Fitting a minibinder to a Vibrio cytochrome c domain

A protein surface made of helices and loops poses a mixed chemical problem. Its nonpolar side chains are best shielded from water, but covering them can also bury serines and backbone groups that need hydrogen-bond partners. Here a 91-residue minibinder lays its β-strands against such a surface on a cytochrome c domain-containing protein from Vibrio.

Target: MNKITPILILATSLAYASISHATPLDSAKQNYQSLCSSCHGKLGHGDGIAANGLKETPSNIYQELNSWFETEAELIDVVLNGNEEMPAWGSVLDQQQVKEIFAYIEHINQDK

Starting binder: EELDLKKNAEYEENENFIVFRVKDEDPDKSYLIILQKFNGLYLLVIYSKKHKRWWGPFNMSEDAEKLVAGLSEDEKKKALEILKEVKKLIQ

Folding the sequences together gives this model.
């Protein structure tokens, strides 16, 4: 009588190669919706429901990202450091997370 | 006399945040308050019309006195009042 076939055991362990982690876009969506969308709106256009409580209209992030005279680095600095019209998010987000939020905004505006 | 967000603010909420708009002709009594629901936490930002600036973001699980330590004395008094009222709402 032969034995069992221990060979079958090895074949299944490779199927667990862990690829199932959240994409940067999924994390960026959550961060944008939680922290930014109240003022900047669902698409980053500056039309969020909190805008009615502000004297200055929140910026249209999508338009700024596609502006020829503003760099992504300058826009990231504004998010991290804030200004008189926007809280400083640097204590909550790092540069890479803001960059990913900008990529999310670009992504959700592609359906024009 | 005491700020009561349920009576004195317009209020809008979804799964991501709560906005309170405290409108008054006196800038010292006019605020935009946003409570963000972030990663199982609450973060608070406050726009003061009198001071023309944002306070926060404040992690609402932290002690209120620590959160406002960097503000001027005038700002601390108002920010603490708002923080106390918001903490009542989320307890």
């Amino acid at each position: 009588m032969n034995k069992i076939t221990p060979i079958l055991i090895l074949a299944t362990s490779l199927a667990y190669a862990s690829i199932s982690h959240a994409t940067p876009l999924d994390s960026a969506k959550q961060n944008y919706q939680s922290l930014c969308s109240s003022c900047h709106g669902k698409l980053g256009h500056g039309d969020g429901i909190a805008a009615n409580g502000l004297k200055e209209t929140p910026s249209n992030i999508y338009q700024e990202l596609n502006s020829w005279f503003e760099t992504e680095a300058e826009l990231i600095d504004v998010v991290l450091n804030g200004n008189e019209e926007m809280p400083a998010w640097g204590s909550v987000l790092d540069q890479q997370q803001v960059k990913e939020i900008f990529a999310y905004i670009e992504h959700i505006n592609q359906d024009k | 006399e005491e700020l009561d967000l349920k009576k004195n603010a317009e209020y809008e909420e979804n799964e991501n945040f709560i906005v309170f708009r405290v409108k008054d002709e006196d800038p010292d009594k006019s605020y935009l308050i946003i409570l963000q629901k972030f990663n199982g936490l609450y973060l608070l930002v406050i726009y003061s019309k009198k001071h023309k600036r944002w306070w926060g973001p404040f992690n609402m699980s932290e002690d209120a006195e620590k959160l406002v330590a960097g503000l001027s004395e005038d700002e601390k008094k108002k920010a603490l009042e708002i923080l106390k009222e918001v903490k009542k709402l989320i307890q």

Every structure and outcome here is a computational prediction, with no measurement behind it. Each mutant carries substitutions in the binder and is compared with the reference, the best design up to that point.

1. True or false: Val19Ile with Leu43Gly favors binding. Result: False; the pair is predicted to disfavor it. On the first of these strand positions, isoleucine meets the target's Ile49 and Ala50 just as valine does. On the other, glycine gives up leucine's contact with target Val92. That lost packing, along with glycine's poor fit to β-strands, is the likelier cause.

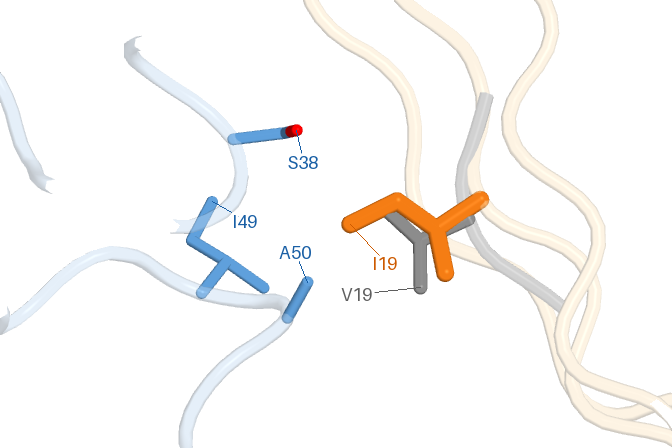
Val19Ile near target Ser38, Ile49 and Ala50, with the old side chain gray, the new one orange and target residues blue. Each close-up shows one of several predicted models, with close polar atoms joined by dashes; the text counts only contacts that most of the models share.

2. Would Leu32Val with Lys52Arg compromise the binder's hold? Result: Yes, severely, in the prediction. In the reference, strand residue Leu32 rests against target Gly53 and Leu54, while Lys52 only grazes target Glu84. Valine may be too short to fill leucine's place, but the mutant has no reliable modelled placement in which to check this.

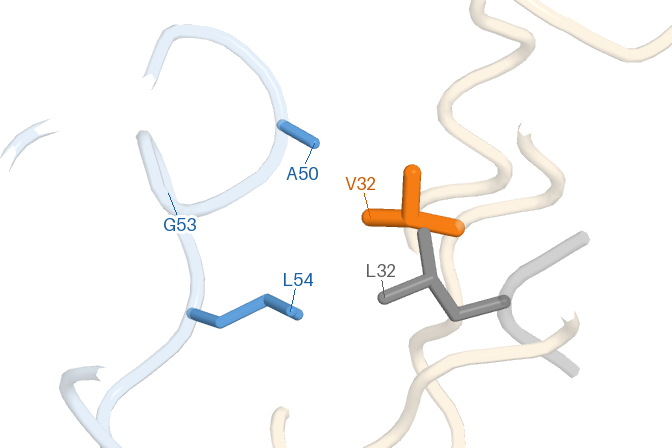
Leu32Val with target Ala50, Gly53 and Leu54.

3. Do Phe17Leu and Val19Leu reduce how well the binder holds on? Result: Yes, the predicted hold is greatly reduced. Leu19 keeps valine's partners, but on the same strand Leu17 reaches only target Ser38, where phenylalanine also covers Ile49. The binder's Phe38 loses target Ser34, while its Gln36 gains a hydrogen bond to that serine's backbone. Leucine may be a poor stand-in for a broad, flat ring.

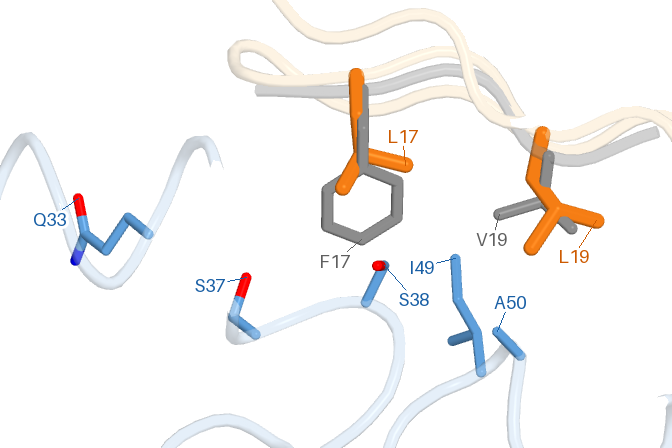
Phe17Leu and Val19Leu with target Gln33, Ser37, Ser38, Ile49 and Ala50.

4. Which binds more strongly, the reference or the mutant with Arg21Thr and Lys52Gly? Result: The mutant appears stronger in the model. Threonine drops arginine's hydrogen bond to the backbone of target Ile49, and position 52 still only brushes target Glu84, so these contacts do not explain the gain. Threonine's liking for strands might contribute. Both substitutions enter the reference.

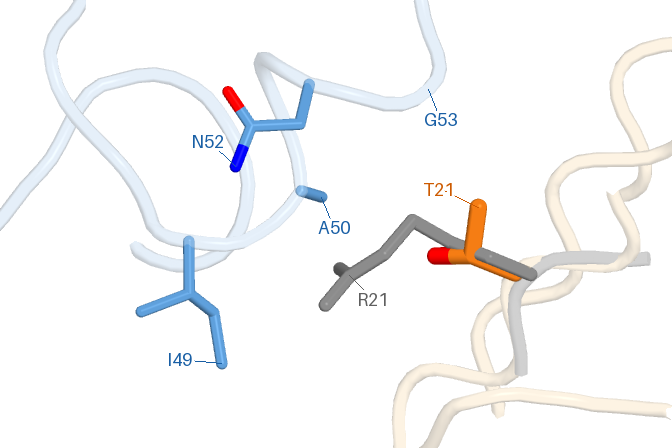
Arg21Thr with target Ile49, Ala50, Asn52 and Gly53.

5. Would Leu32Asn with Gln36Ser strengthen the grip? Result: No, the computed grip weakens. Leu32 now spans target Ala50, Gly53 and Leu54, and asparagine retains only Leu54. On the same strand, serine trades glutamine's packing against target Leu35 and Trp89 for a hydrogen bond to the Ser34 backbone. Although the binder's Ile34 picks up Ala50, both substitutions plausibly leave nonpolar surface less well covered.

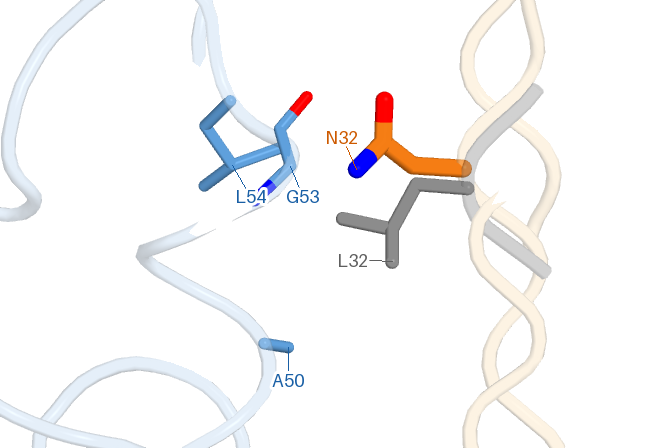
Leu32Asn with target Ala50, Gly53 and Leu54.

6. True or false: Gly40Pro with Leu41Ser favors binding. Result: False; predicted binding is essentially unaffected. These positions, where a loop runs into a strand, make no lasting contact with the target before or after. The reference stays.

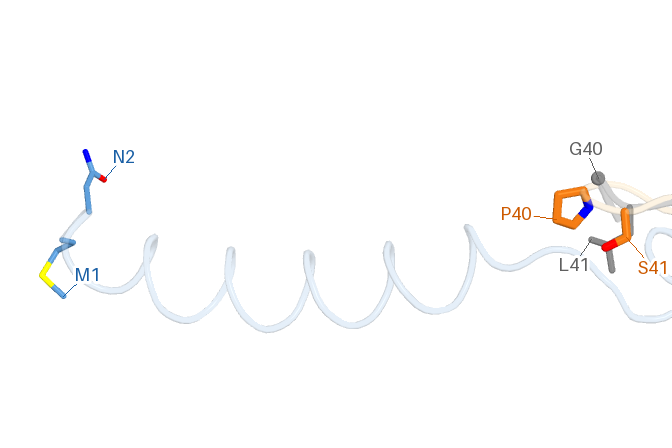
Gly40Pro and Leu41Ser with target Met1 and Asn2.

7. Would Glu12Asp with Gln36His compromise the hold? Result: Unlikely; the modelled hold stays about the same. On the first strand, the shorter acid still touches target Ile49. Histidine preserves glutamine's packing on target Leu35 and Trp89 and adds a hydrogen bond to the Ser34 backbone, without evident benefit. Neither is kept.

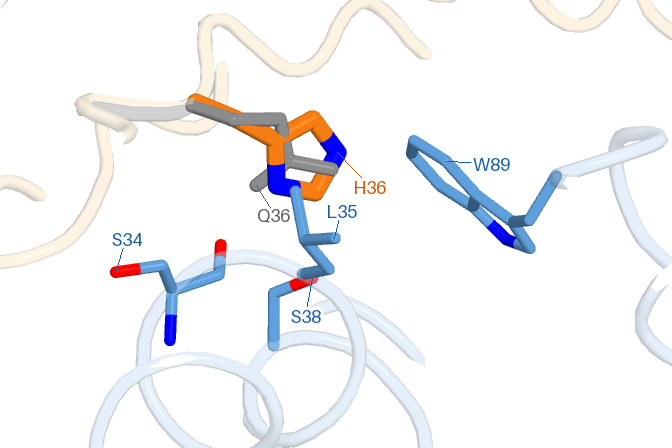
Gln36His with target Ser34, Leu35, Ser38 and Trp89.

8. Do Leu41Ala and Pro57Glu reduce the hold? Result: Yes, the predicted hold is reduced. Loop residue Pro57 lies against target Trp89 and Val92. Glutamate exchanges this for a hydrogen bond to target Ser91, and the binder's Val45 also loses Trp89. Since position 41 is out of contact and tolerated serine earlier, the likelier culprit is a charge replacing proline's nonpolar ring.

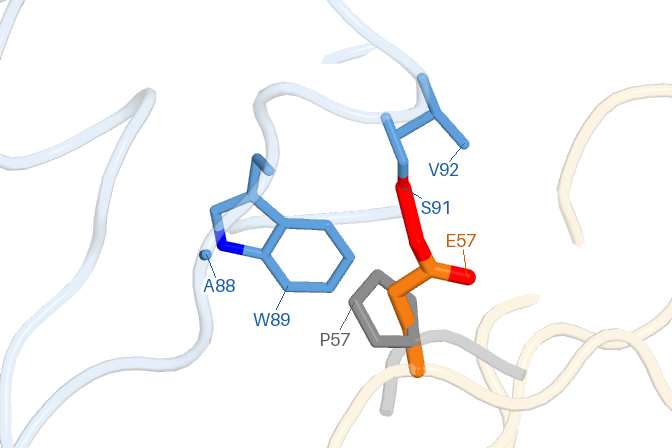
Pro57Glu with target Ala88, Trp89, Ser91 and Val92.

9. Which binds more strongly, the reference or the mutant with Asn16Tyr and Leu32Trp? Result: The reference, according to the prediction. In its loop, Tyr16 touches target Gln33 as asparagine does. Trp32 keeps all of leucine's partners and reaches target Asn52 as well. The added contact does not explain the decline, though a bulky indole may sit awkwardly here.

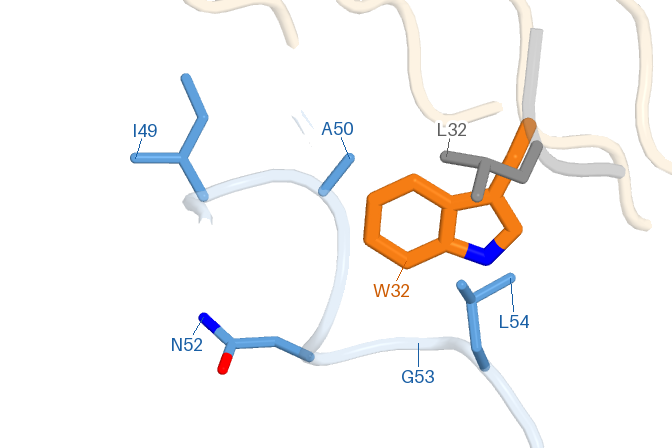
Leu32Trp with target Ile49, Ala50, Asn52, Gly53 and Leu54.

10. Would Phe17Arg with Leu32His strengthen the grip? Result: No, the predicted grip is far weaker. The model cannot place this mutant with confidence, so its contacts are unknown. Polar groups replace the side chains covering target Ile49 and Leu54, and would probably be costly to bury there.

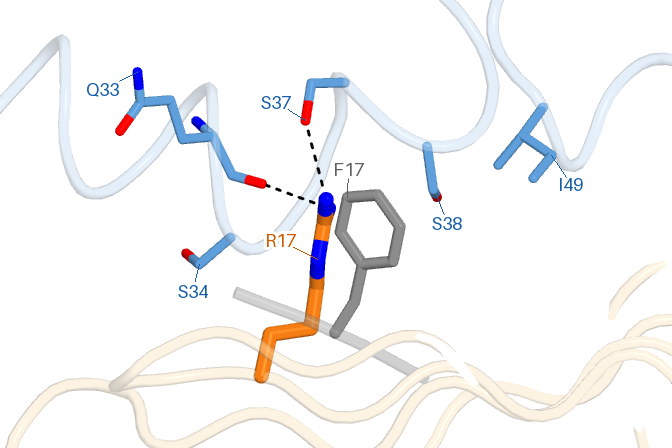
Phe17Arg with target Gln33, Ser34, Ser37, Ser38 and Ile49.

11. True or false: Phe17Gln with Ile34Leu favors binding. Result: False; the model strongly disfavors it. Gln17 hydrogen-bonds to target Ser38 and the Gln33 backbone but leaves Ile49. The binder's Leu34 only skims Ser38 and Cys39, whereas isoleucine sits firmly on Ser38. Its Asn16 loses target Gln33, and its Gln36 gains backbone partners in target Ser34 and Leu35. The new hydrogen bonds apparently cannot repay the lost packing.

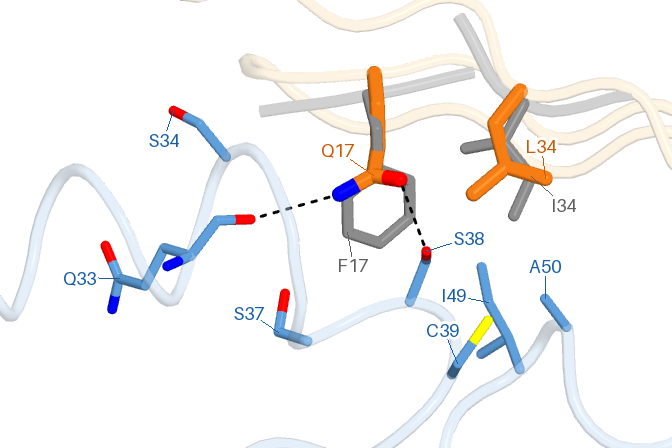
Phe17Gln and Ile34Leu with target Gln33, Ser34, Ser38, Cys39 and Ile49.

12. Would Asn8Asp with Glu12Tyr compromise the hold? Result: Unlikely; the hold is predicted to tighten. Loop position 8 stays out of contact. Tyr12 meets target Ile49 as glutamate does, while the binder's Val19 slips off that residue. An aromatic face should suit isoleucine better than an acid, although its effect is not isolated. Both substitutions enter the reference.

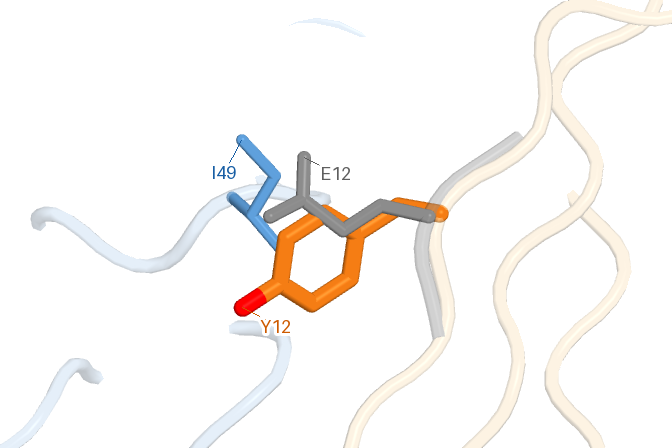
Glu12Tyr with target Ile49.

13. Do Lys49Leu and Lys78Ala reduce the hold? Result: No, the computed hold is about the same. These binder lysines, in a loop and a helix respectively, have no steady target partner, and neither replacement finds one. The reference is unchanged.

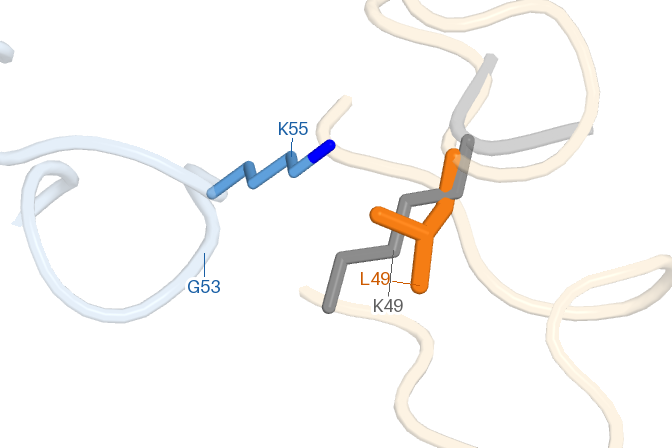
Lys49Leu with target Gly53 and Lys55.

14. Which binds more strongly, the reference or the mutant with Lys78Ala and Leu89Ile? Result: Neither; the predictions look equivalent. Both positions belong to the binder's second helix and remain clear of the target, so the reference stands.

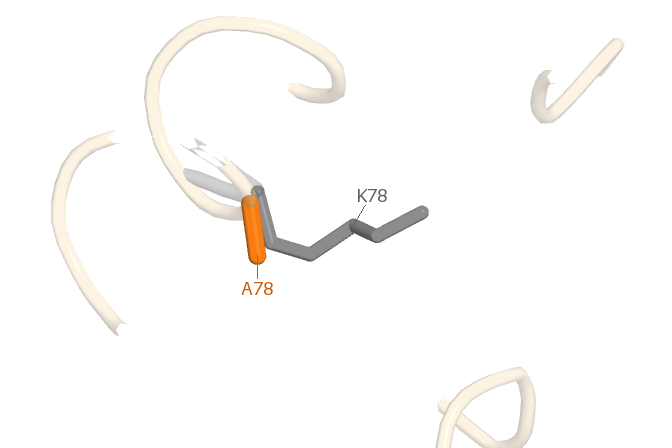
Lys78Ala, with no target residue close enough to draw.

15. Would Asp26Asn with Lys37Arg strengthen the grip? Result: No, predicted binding stays roughly where it is. Loop position 26 makes no steady contact. Strand position 37 bonds to target Ser34 through its own backbone, which arginine supplies as well as lysine. The binder's Gln36 loses target Trp89 at no apparent cost. Neither substitution is kept.

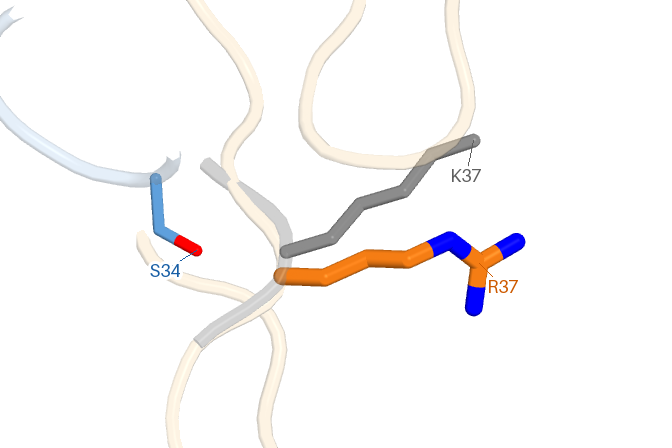
Lys37Arg with target Ser34.

16. True or false: Ala69Lys with Lys78Ala favors binding. Result: False; modelled binding barely differs. The pair moves a positive charge from one binder helix to the other, and neither site engages the target. The reference stays.

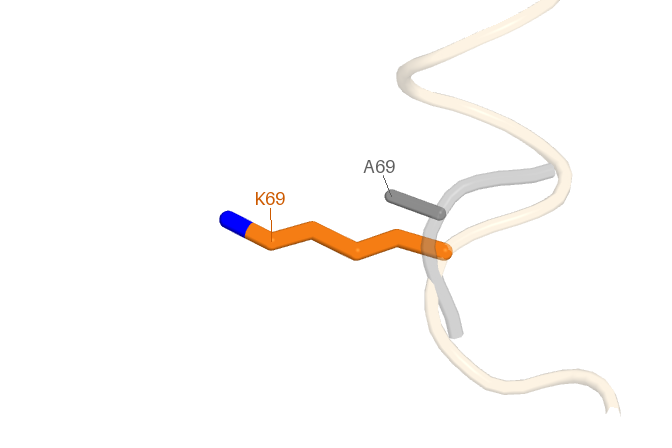
Ala69Lys, with no target residue near enough to show.

17. Would Gln36Met with Phe38Leu compromise the hold? Result: Unlikely; the predicted hold is much the same. Methionine keeps target Leu35 and Trp89 and adds Ser34. Farther along the strand, leucine keeps Leu35 but exchanges Val92 for target Gln30 and Ser34. This stretch seems to accept more than one packing arrangement, and the reference is retained.

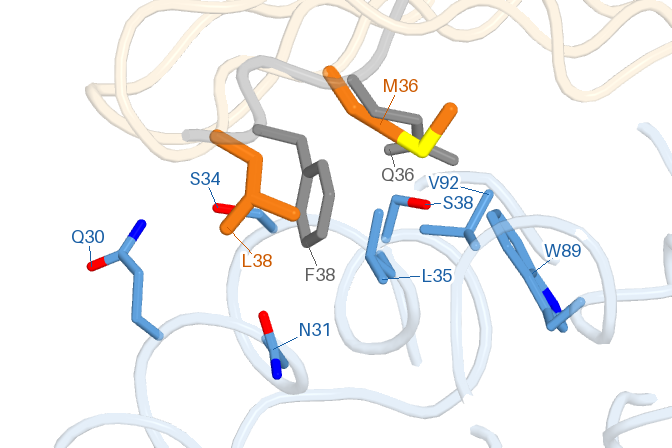
Gln36Met and Phe38Leu with target Gln30, Ser34, Leu35, Trp89 and Val92.

18. Do Tyr12Trp and Trp54Phe reduce the hold? Result: No, the modelled hold is effectively unchanged. Trp12 still covers target Ile49. On the binder's last strand, Phe54 keeps target Leu54, Glu85, Met86 and Pro87 but cannot donate the indole's hydrogen bond to the Glu85 backbone. The binder's Gln36 also loses target Trp89. Aromatic packing may matter more than that bond. Neither change is kept.

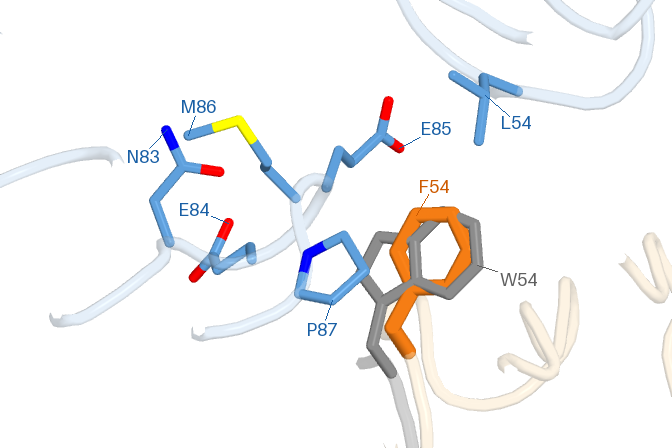
Trp54Phe with target Leu54, Glu85, Met86 and Pro87.

19. Which binds more strongly, the reference or the mutant with Phe17Leu and Leu32Ala? Result: The reference, by a wide predicted margin. Leu17 loses target Ile49 and only brushes Ser38 and nearby helix residues, while Ala32 scarcely reaches target Gly53 and Leu54. The binder's Pro57 leaves target Val92. New contacts from its Gln36 to the target's Leu35 backbone and from its Trp54 to target Cys39 do not compensate. Shrinking both side chains probably loosens the whole fit.

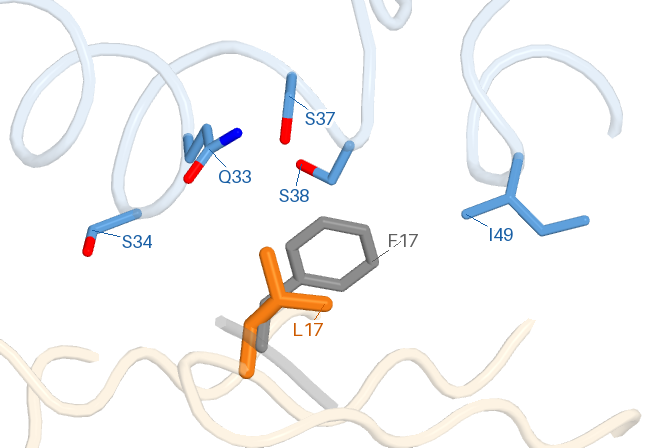
Phe17Leu with target Gln33, Ser34, Ser37, Ser38 and Ile49.

The best design overall is mutant 12, which carries Asn8Asp, Glu12Tyr, Arg21Thr and Lys52Gly. It is predicted to bind better than the starting design, with a confidently modelled interface.

Final binder: EELDLKKDAEYYENENFIVFTVKDEDPDKSYLIILQKFNGLYLLVIYSKKHGRWWGPFNMSEDAEKLVAGLSEDEKKKALEILKEVKKLIQ

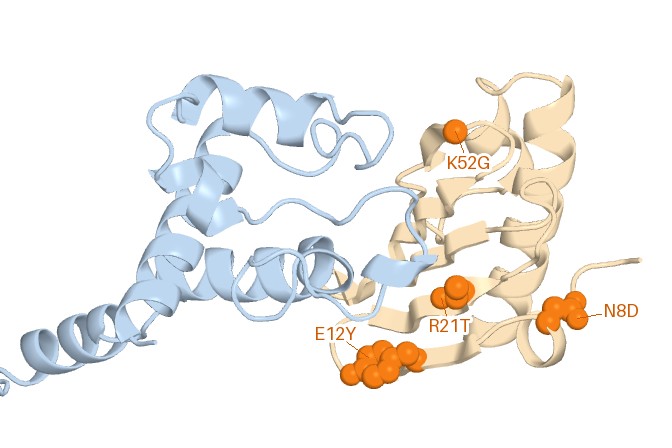
The final complex, with the target pale blue, the binder pale orange and side chains that differ from the start as orange spheres.

The predictions favor a binder that covers this target's nonpolar patches with well-fitted side chains. They point most consistently to phenylalanine at binder position 17, over target Ser38 and Ile49, and leucine at 32, over target Ala50, Gly53 and Leu54. Every mutant altering either fares worse, though each also carries a second substitution. An aromatic residue at binder position 12 appears to suit target Ile49, and one at 54 suits the stretch from target Glu85 to Pro87.

The favored designs also keep the binder's Ile34 against target Ser38, and its Leu43, Val45 and Pro57 against the patch formed by target Pro87, Trp89 and Val92. Binder positions 36 and 38 allow some variety as long as target Leu35 stays covered, and the helix positions tried make little difference. The models argue against shrinking the central side chains or making them polar, against extra bulk at position 32, and above all against giving up nonpolar packing to gain a hydrogen bond.